# Reading a nanobody interface on a phage XkdN-like protein

The surface this nanobody covers is made of helices and adjoining loops, with hydrophobic side chains lying among charged and polar ones. It belongs to the target, a phage XkdN-like protein from Clostridium. All structures and binding changes here are computed, not measured.

Target sequence: MQLTIENLLESKGIIEGETGVKTTNLGIKRLGGEITIQSLDPKKLEQILKEANSGKSTLELNKKIIYMSVIDPNLKDNELLKGYGCKNNPYEIVEKIFTITEIGIIADKIAKLNGLDDVKNLEDFVVEIKN

Starting nanobody: QLQLVESGGGLVQAGGSLRLSCTASGSLRAMGWFRQGPGKEREFVAYITASGSNTYYADSVKGRFTISRDNAKNTLYLQMNSLKSEDTAVYYCAAITTSNRFQFDVWGKGTRVTVSS

This is the structural model for those sequences.
Amino acid sequence: MQLTIENLLESKGIIEGETGVKTTNLGIKRLGGEITIQSLDPKKLEQILKEANSGKSTLELNKKIIYMSVIDPNLKDNELLKGYGCKNNPYEIVEKIFTITEIGIIADKIAKLNGLDDVKNLEDFVVEIKN
Amino acid sequence: QLQLVESGGGLVQAGGSLRLSCTASGSLRAMGWFRQGPGKEREFVAYITASGSNTYYADSVKGRFTISRDNAKNTLYLQMNSLKSEDTAVYYCAAITTSNRFQFDVWGKGTRVTVSS
Repeated sequence: MQLTIENLLESKGIIEGETGVKTTNLGIKRLGGEITIQSLDPKKLEQILKEANSGKSTLELNKKIIYMSVIDPNLKDNELLKGYGCKNNPYEIVEKIFTITEIGIIADKIAKLNGLDDVKNLEDFVVEIKN
Repeated sequence: QLQLVESGGGLVQAGGSLRLSCTASGSLRAMGWFRQGPGKEREFVAYITASGSNTYYADSVKGRFTISRDNAKNTLYLQMNSLKSEDTAVYYCAAITTSNRFQFDVWGKGTRVTVSS
């Protein structure tokens, strides 16, 4: 079946979900709740790749990644940062809230959300059509 | 040990094209190209996932360079078109073998590209 302009317009929500900003929820068992992460825009991702390959520590990089990607709860909230003493170094909020193990796992999930994992079989998405 | 060997560097006129290759000695995951120009720090050029399904480019090369891979040959490519003098650099092939999806841990020795006016 040939895709049509009408099909593309009817699928706008799906198309924008796949080509735009992506989000997902992660359950944090120790804290009994969820966080929402979003994909990093391409310019931020380029900067992270540059920093990651310039000798910056993995932990400092992961804190920055998490701080930029978590949208709910808002880690940039001034009362939250003040309450944890992080106003002068806001990336520290990540290490105040999450364990080292959780930080690593959350950063990995953010990387996957940005398409930095191995995409499985291409036939899961696009197939050659036979008669 | 995974080894990466670049080839295809050389002298080219501005506006010209070159294709770089990088042959890996073993199993491939995400790979990329970096470059270091005279008197500059090493900079990111392009990234490709293990399957080749996702790519990312530095703004300075977007639209001119294309990263690709042939997993049957364990080979990574960088097609460089519309070359500029600013593209003069040593180009490095790199791969990620650890769980850190942002940090490249295996590097080739590099291949020199010189773009003349």

Numbering runs sequentially along each chain and follows no antibody scheme. Each step makes substitutions in the template, meaning the best nanobody so far.

## The binder's CDR3 and CDR2 loops

Step 1. What happens in CDR3 with N to V at position 100 and Q to R at position 103?

Result: The pair is disfavored by the calculation. In the template, N100 grazes target T58, while Q103 rests against target A52 and hydrogen-bonds to its backbone. The variant cannot be placed reliably, and neither substitution can be blamed individually.

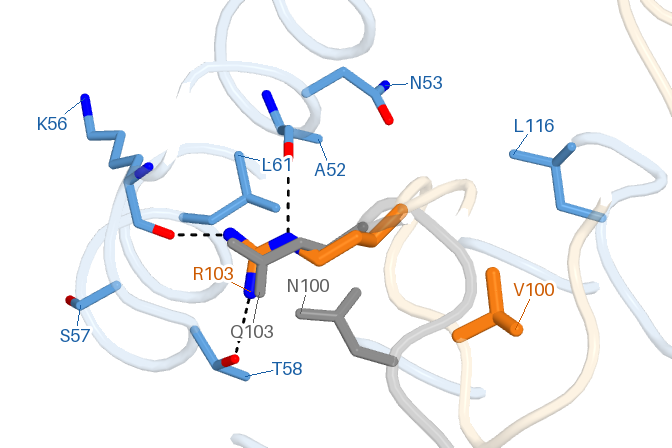
N to V at position 100 and Q to R at position 103, with old side chains gray, new ones orange, and target residues including A52 and T58 blue. These views use one predicted model apiece and draw its polar contacts as dashes; the description keeps to bonds found in a majority of the models.

Step 2. How does CDR2 respond to A to R at position 50 with S to A at position 51?

Result: This variant is expected to be a stronger binder and becomes the template. R50 makes a backbone hydrogen bond to target D118, where alanine only packed, and A51 keeps its position's backbone bond while adding packing. Binder T49 and G52 also gain hydrogen bonds to D118, and binder E41 gains a salt bridge to target K50. The loop seems to settle better around the aspartate, though the credit belongs to the pair.

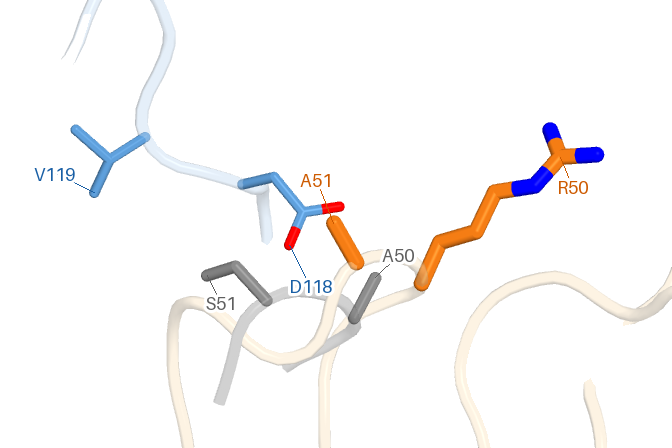
A to R at position 50 and S to A at position 51, beside target D118 and V119.

Step 3. What does Q to L at position 103 do?

Result: It is predicted to be severely damaging. Binder Q103 now hydrogen-bonds to target T58 and the backbone of A52 and K56, and lies against A52, T58 and L61. Leucine's side chain cannot form hydrogen bonds, which may be why no dependable complex emerges.

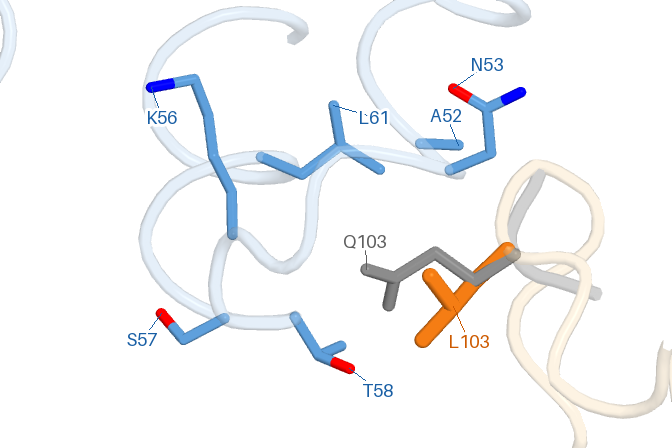
Q to L at position 103, with target A52, K56, T58 and L61.

## Around target L49 and L116

Step 4. What follows from Y to I at position 47, just before CDR2, and G to H at position 52, within it?

Result: The calculation strongly disfavors them. Binder Y47 lies across target L49 and L116, and binder G52 bonds through its backbone to target D118. The variant's placement is uncertain; losing the ring, crowding the loop, or both could be responsible.

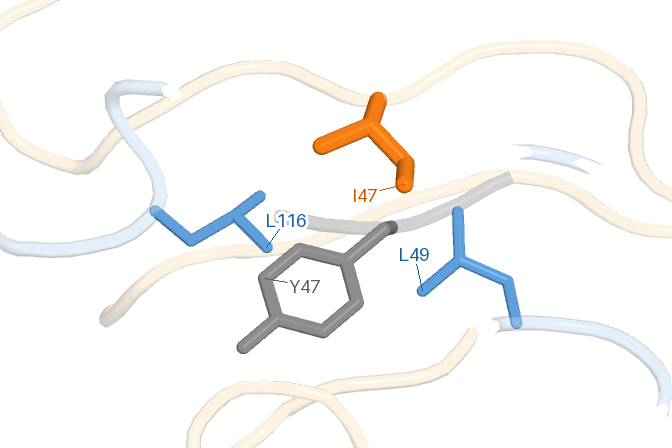
Y to I at position 47, near target L49 and L116.

Step 5. How about L to A at position 28 in CDR1, with R to P at position 101 in CDR3?

Result: A much weaker binder is expected. Binder L28 has no consistent target contact, whereas R101 forms salt bridges with target D108 and D117 and touches A111, K112 and L116. Proline would remove that reach and constrain the backbone, but the variant has no trustworthy structure, and an effect of position 28 cannot be excluded.

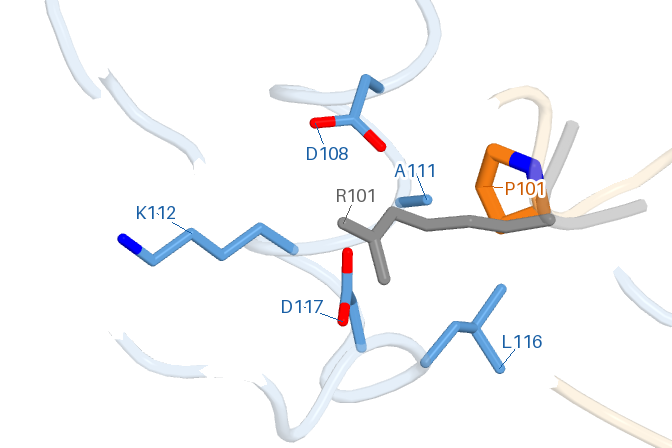
R to P at position 101, with target D108, K112, L116 and D117.

Step 6. What comes of Y to L at position 47 alone?

Result: The substitution is expected to hurt badly. The tyrosine's packing against target L49 and L116 gives way to an ill-defined complex. Hydrophobicity alone appears insufficient here: a need for the broad ring would fit both this result and the isoleucine variant.

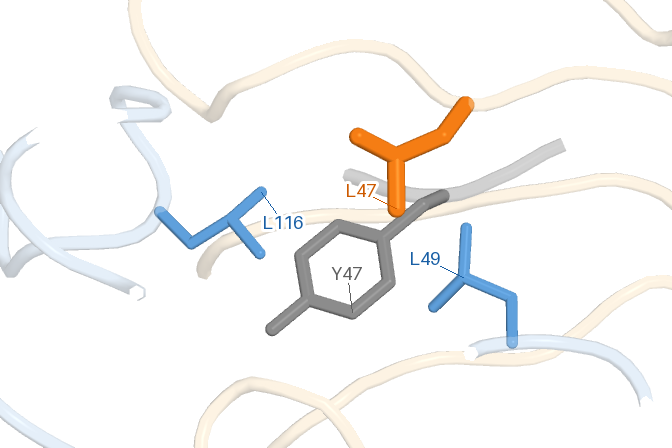
Y to L at position 47, beside target L49 and L116.

## Where the binder's loops meet the target's backbone and helices

Step 7. How does the design fare with R to Q at position 50 and N to K at position 54, both in CDR2?

Result: It is expected to be a weaker binder. Q50 retains the backbone bond to target D118, but K54 merely touches target G115, where N54 hydrogen-bonded to the backbone of G115 and D117. Elsewhere, packing shifts and binder E41 loses its salt bridge. The lost asparagine bonds are a plausible cause, although the two substitutions are not separated.

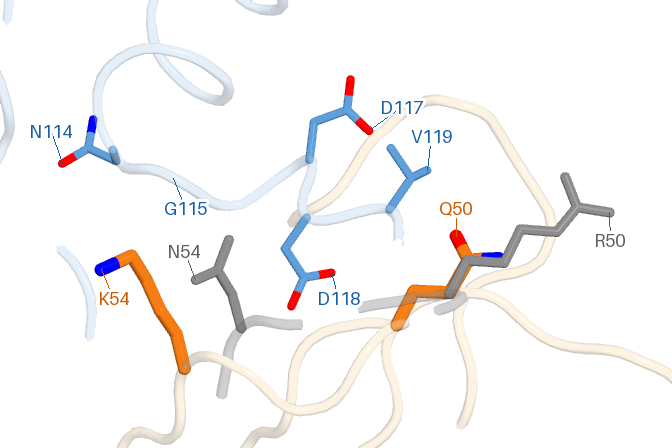
R to Q at position 50 and N to K at position 54, with target G115, D117 and D118.

Step 8. What is the effect of N to I at position 100?

Result: It is heavily disfavored by the calculation. Binder N100 only brushes target T58, and the isoleucine variant has no clear bound arrangement, so the contacts do not explain a loss this large.

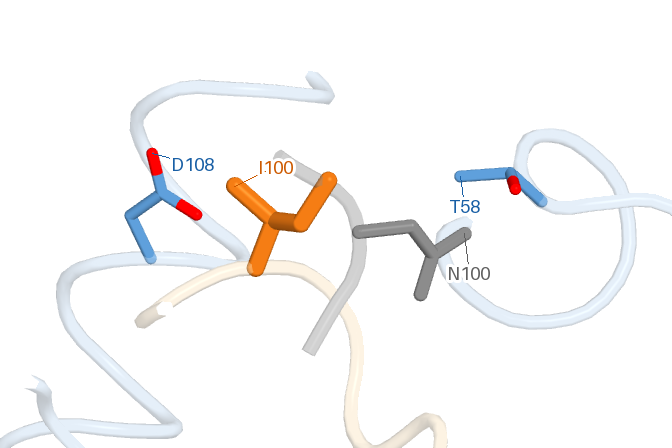
N to I at position 100, with target T58 and D108.

Step 9. What if S to T at position 53 in CDR2 accompanies F to M at position 102 in CDR3?

Result: The combination is predicted to be very damaging. Binder S53 hydrogen-bonds to target D118 and the backbone of V119, while binder F102 nestles among target I48, I65, A111 and L116. Either site could be disturbed, and the model offers no reliable complex to distinguish them.

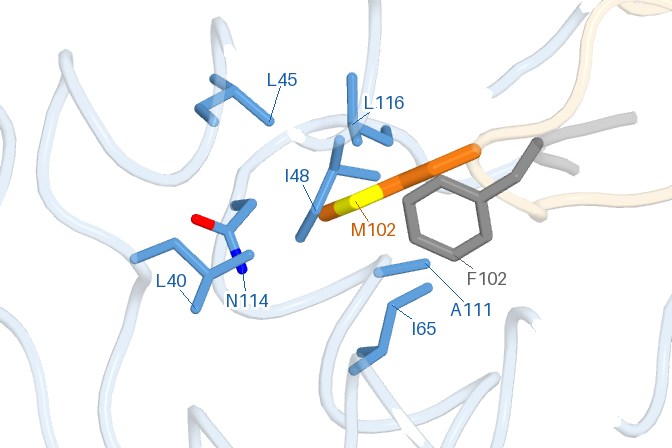
F to M at position 102, among target L45, I48, I65, A111 and L116.

Step 10. And F to M at position 102 by itself?

Result: This too is expected to be a far weaker binder. Flexible methionine probably fills the target's hydrophobic pocket less well than the flat phenylalanine ring, and the variant finds no convincing fit. This substitution could account for step 9, leaving the effect of threonine at position 53 unknown.

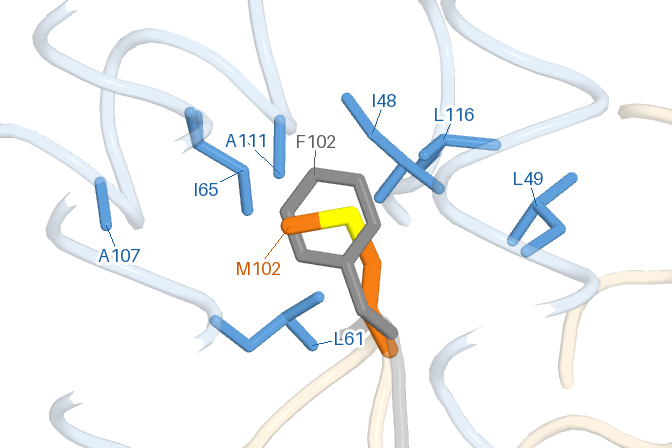
F to M at position 102, with target I48, L49, I65, A111 and L116.

Step 11. Where does N to S at position 100 lead?

Result: The calculation disfavors it sharply. Again a faint contact with target T58 gives way to an unresolved complex. Since small, polar serine fares poorly just as isoleucine does, asparagine may support the shape of CDR3, an inference that also fits the valine variant.

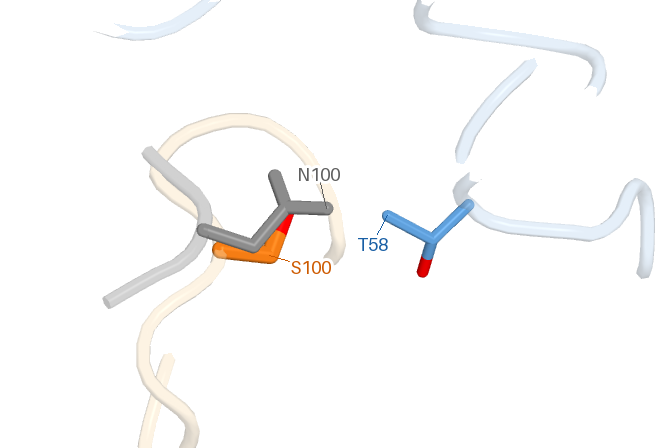
N to S at position 100, near target T58.

## The target loop around D117 and D118

Step 12. What does A to D at position 51 bring?

Result: It is expected to hurt greatly. Binder A51 sits against target D118 and bonds to it through the backbone. No credible placement is found for the variant, possibly because the new carboxylate is repelled by target D117 and D118.

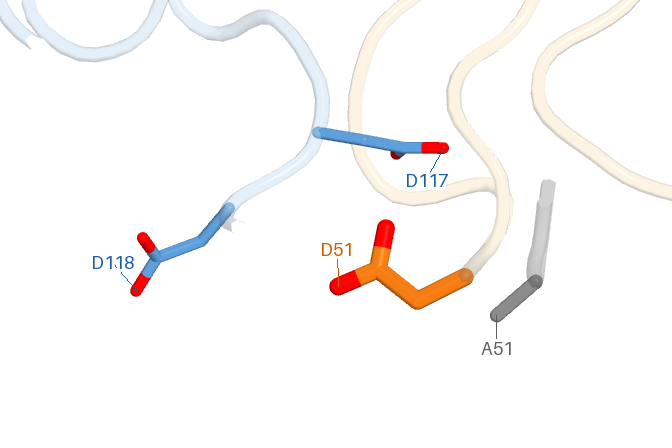
A to D at position 51, beside target D117 and D118.

Step 13. How does R to Y at position 101 compare with the template?

Result: It is predicted to be highly advantageous and joins R50 and A51 in the new template. Tyrosine keeps the packing against target A111, K112, L116 and D117, while giving up arginine's salt bridges and its hydrogen bond to the L116 backbone. It also removes a positive charge close to target K112. Binder Y56 gains contacts with target N114 and L116, although CDR2 loses some elsewhere. Aromatic packing and relief from repulsion may outweigh the lost bonds.

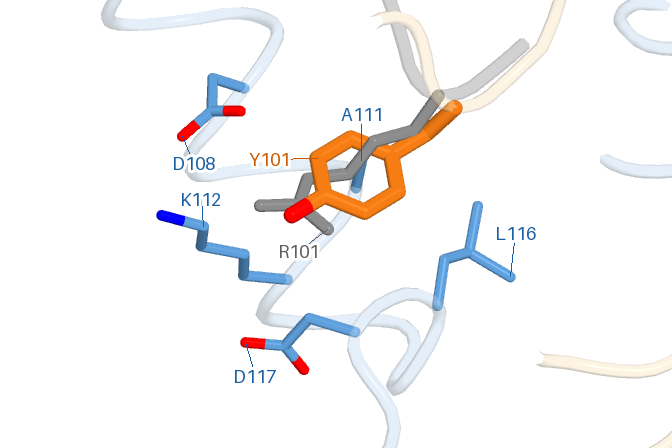
R to Y at position 101, with target D108, A111, K112, L116 and D117.

Step 14. What changes with S to G at position 53?

Result: A weaker binder is expected. Glycine keeps the backbone bond to target D118 but loses serine's side-chain hydrogen bond and packing, and neighboring G52 loses its own bond to D118. The hydroxyl probably helps hold this turn around the aspartate.

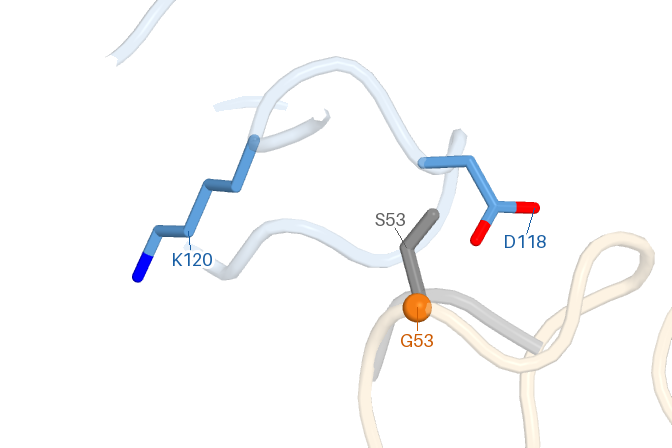
S to G at position 53, near target D118 and K120.

Step 15. And S to D at position 53?

Result: This is strongly disfavored by the calculation. Unlike serine, D53 holds no steady contact with the target. Binder T49 and R50 lose their hydrogen bonds to target D118, although binder R29 gains a salt bridge to it. Repulsion between the aspartates plausibly adds to the cost of losing the hydroxyl.

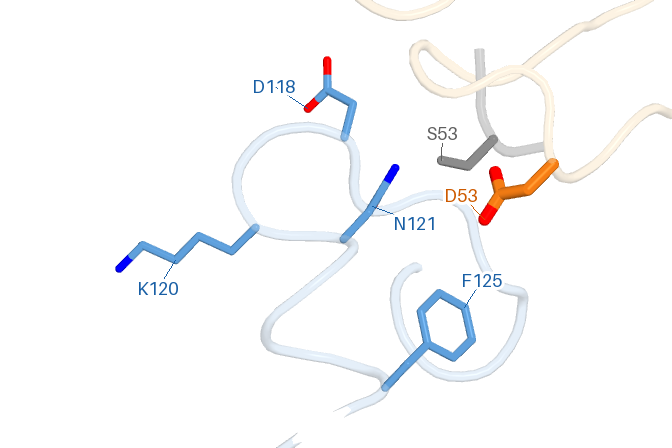
S to D at position 53, with target D118, K120, N121 and F125.

Step 16. What do R to A at position 50 and Y to P at position 101 do together?

Result: They are predicted to be deeply damaging. In the template, R50 bonds to target D118 and Y101 covers target A111, K112, L116 and D117; the variant cannot be positioned with confidence. Proline is a suspect, as in step 5, but neither step isolates it.

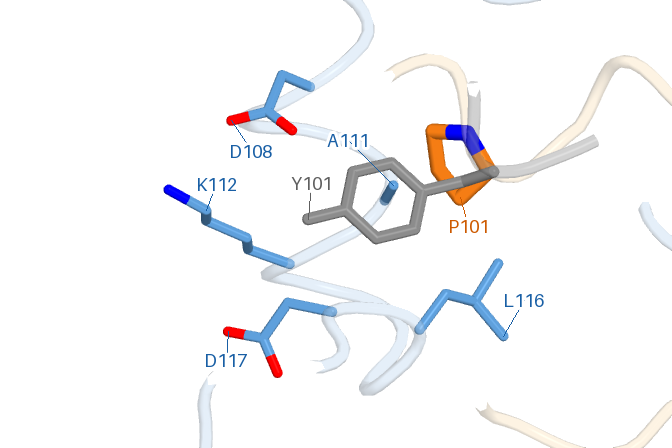
Y to P at position 101, beside target A111, K112, L116 and D117.

Step 17. What about A to R at position 51?

Result: It is predicted to be tolerated, with essentially no change, so the template keeps alanine. Arginine makes the same backbone bond and packing with target D118 and adds no salt bridge. There is apparently room here, suggesting that aspartate's problem in step 12 is charge more than size.

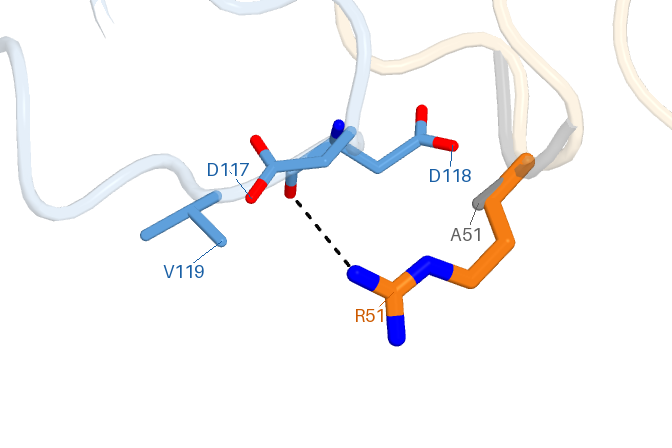
A to R at position 51, with target D117, D118 and V119.

## The whole interface

The best design comes from step 13 and carries A to R at position 50, S to A at position 51 and R to Y at position 101. It is expected to be a much stronger binder than the starting nanobody, and its interface is predicted with moderate confidence.

Final nanobody: QLQLVESGGGLVQAGGSLRLSCTASGSLRAMGWFRQGPGKEREFVAYITRAGSNTYYADSVKGRFTISRDNAKNTLYLQMNSLKSEDTAVYYCAAITTSNYFQFDVWGKGTRVTVSS

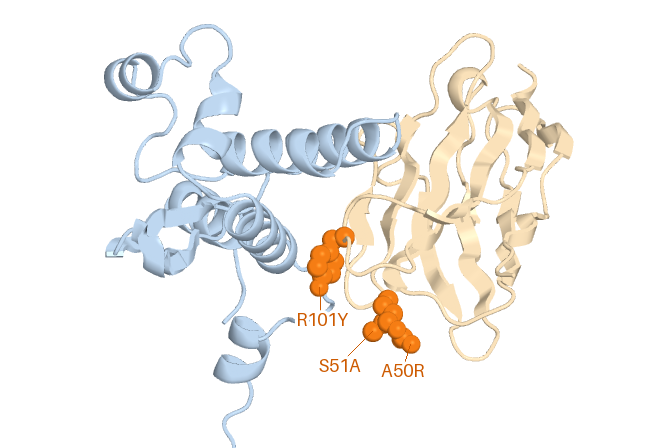
The final complex, with the target pale blue, the binder pale orange, and the side chains that differ from the start as orange spheres.

Against this target, the predictions favor aromatic side chains over the hydrophobic surface around target L116. Binder F102 fills the pocket lined by target I48, I65 and A111, binder Y47 spans target L49 and L116, and binder Y101 suits the area beside target K112 better than arginine does. Binder F44 and Y56 extend this cover, while F34, F104 and W107 surround target N53, though no step tests these positions.

At the edges, the predictions favor well-placed hydrogen bonds. Binder residues 49 to 53 wrap target D118 largely through their backbone, with serine preferred at 53 and either alanine or arginine accepted at 51. Binder Q103 supplies an amide near target A52, K56 and T58. Asparagine is favored at binder position 100 despite its slight contact, and less certainly at 54.

The calculations argue against acidic residues at binder positions 51 and 53, non-aromatic replacements at 47 and 102, and a purely hydrophobic side chain at 103. Proline at 101 also looks best avoided, though that prediction rests only on paired substitutions.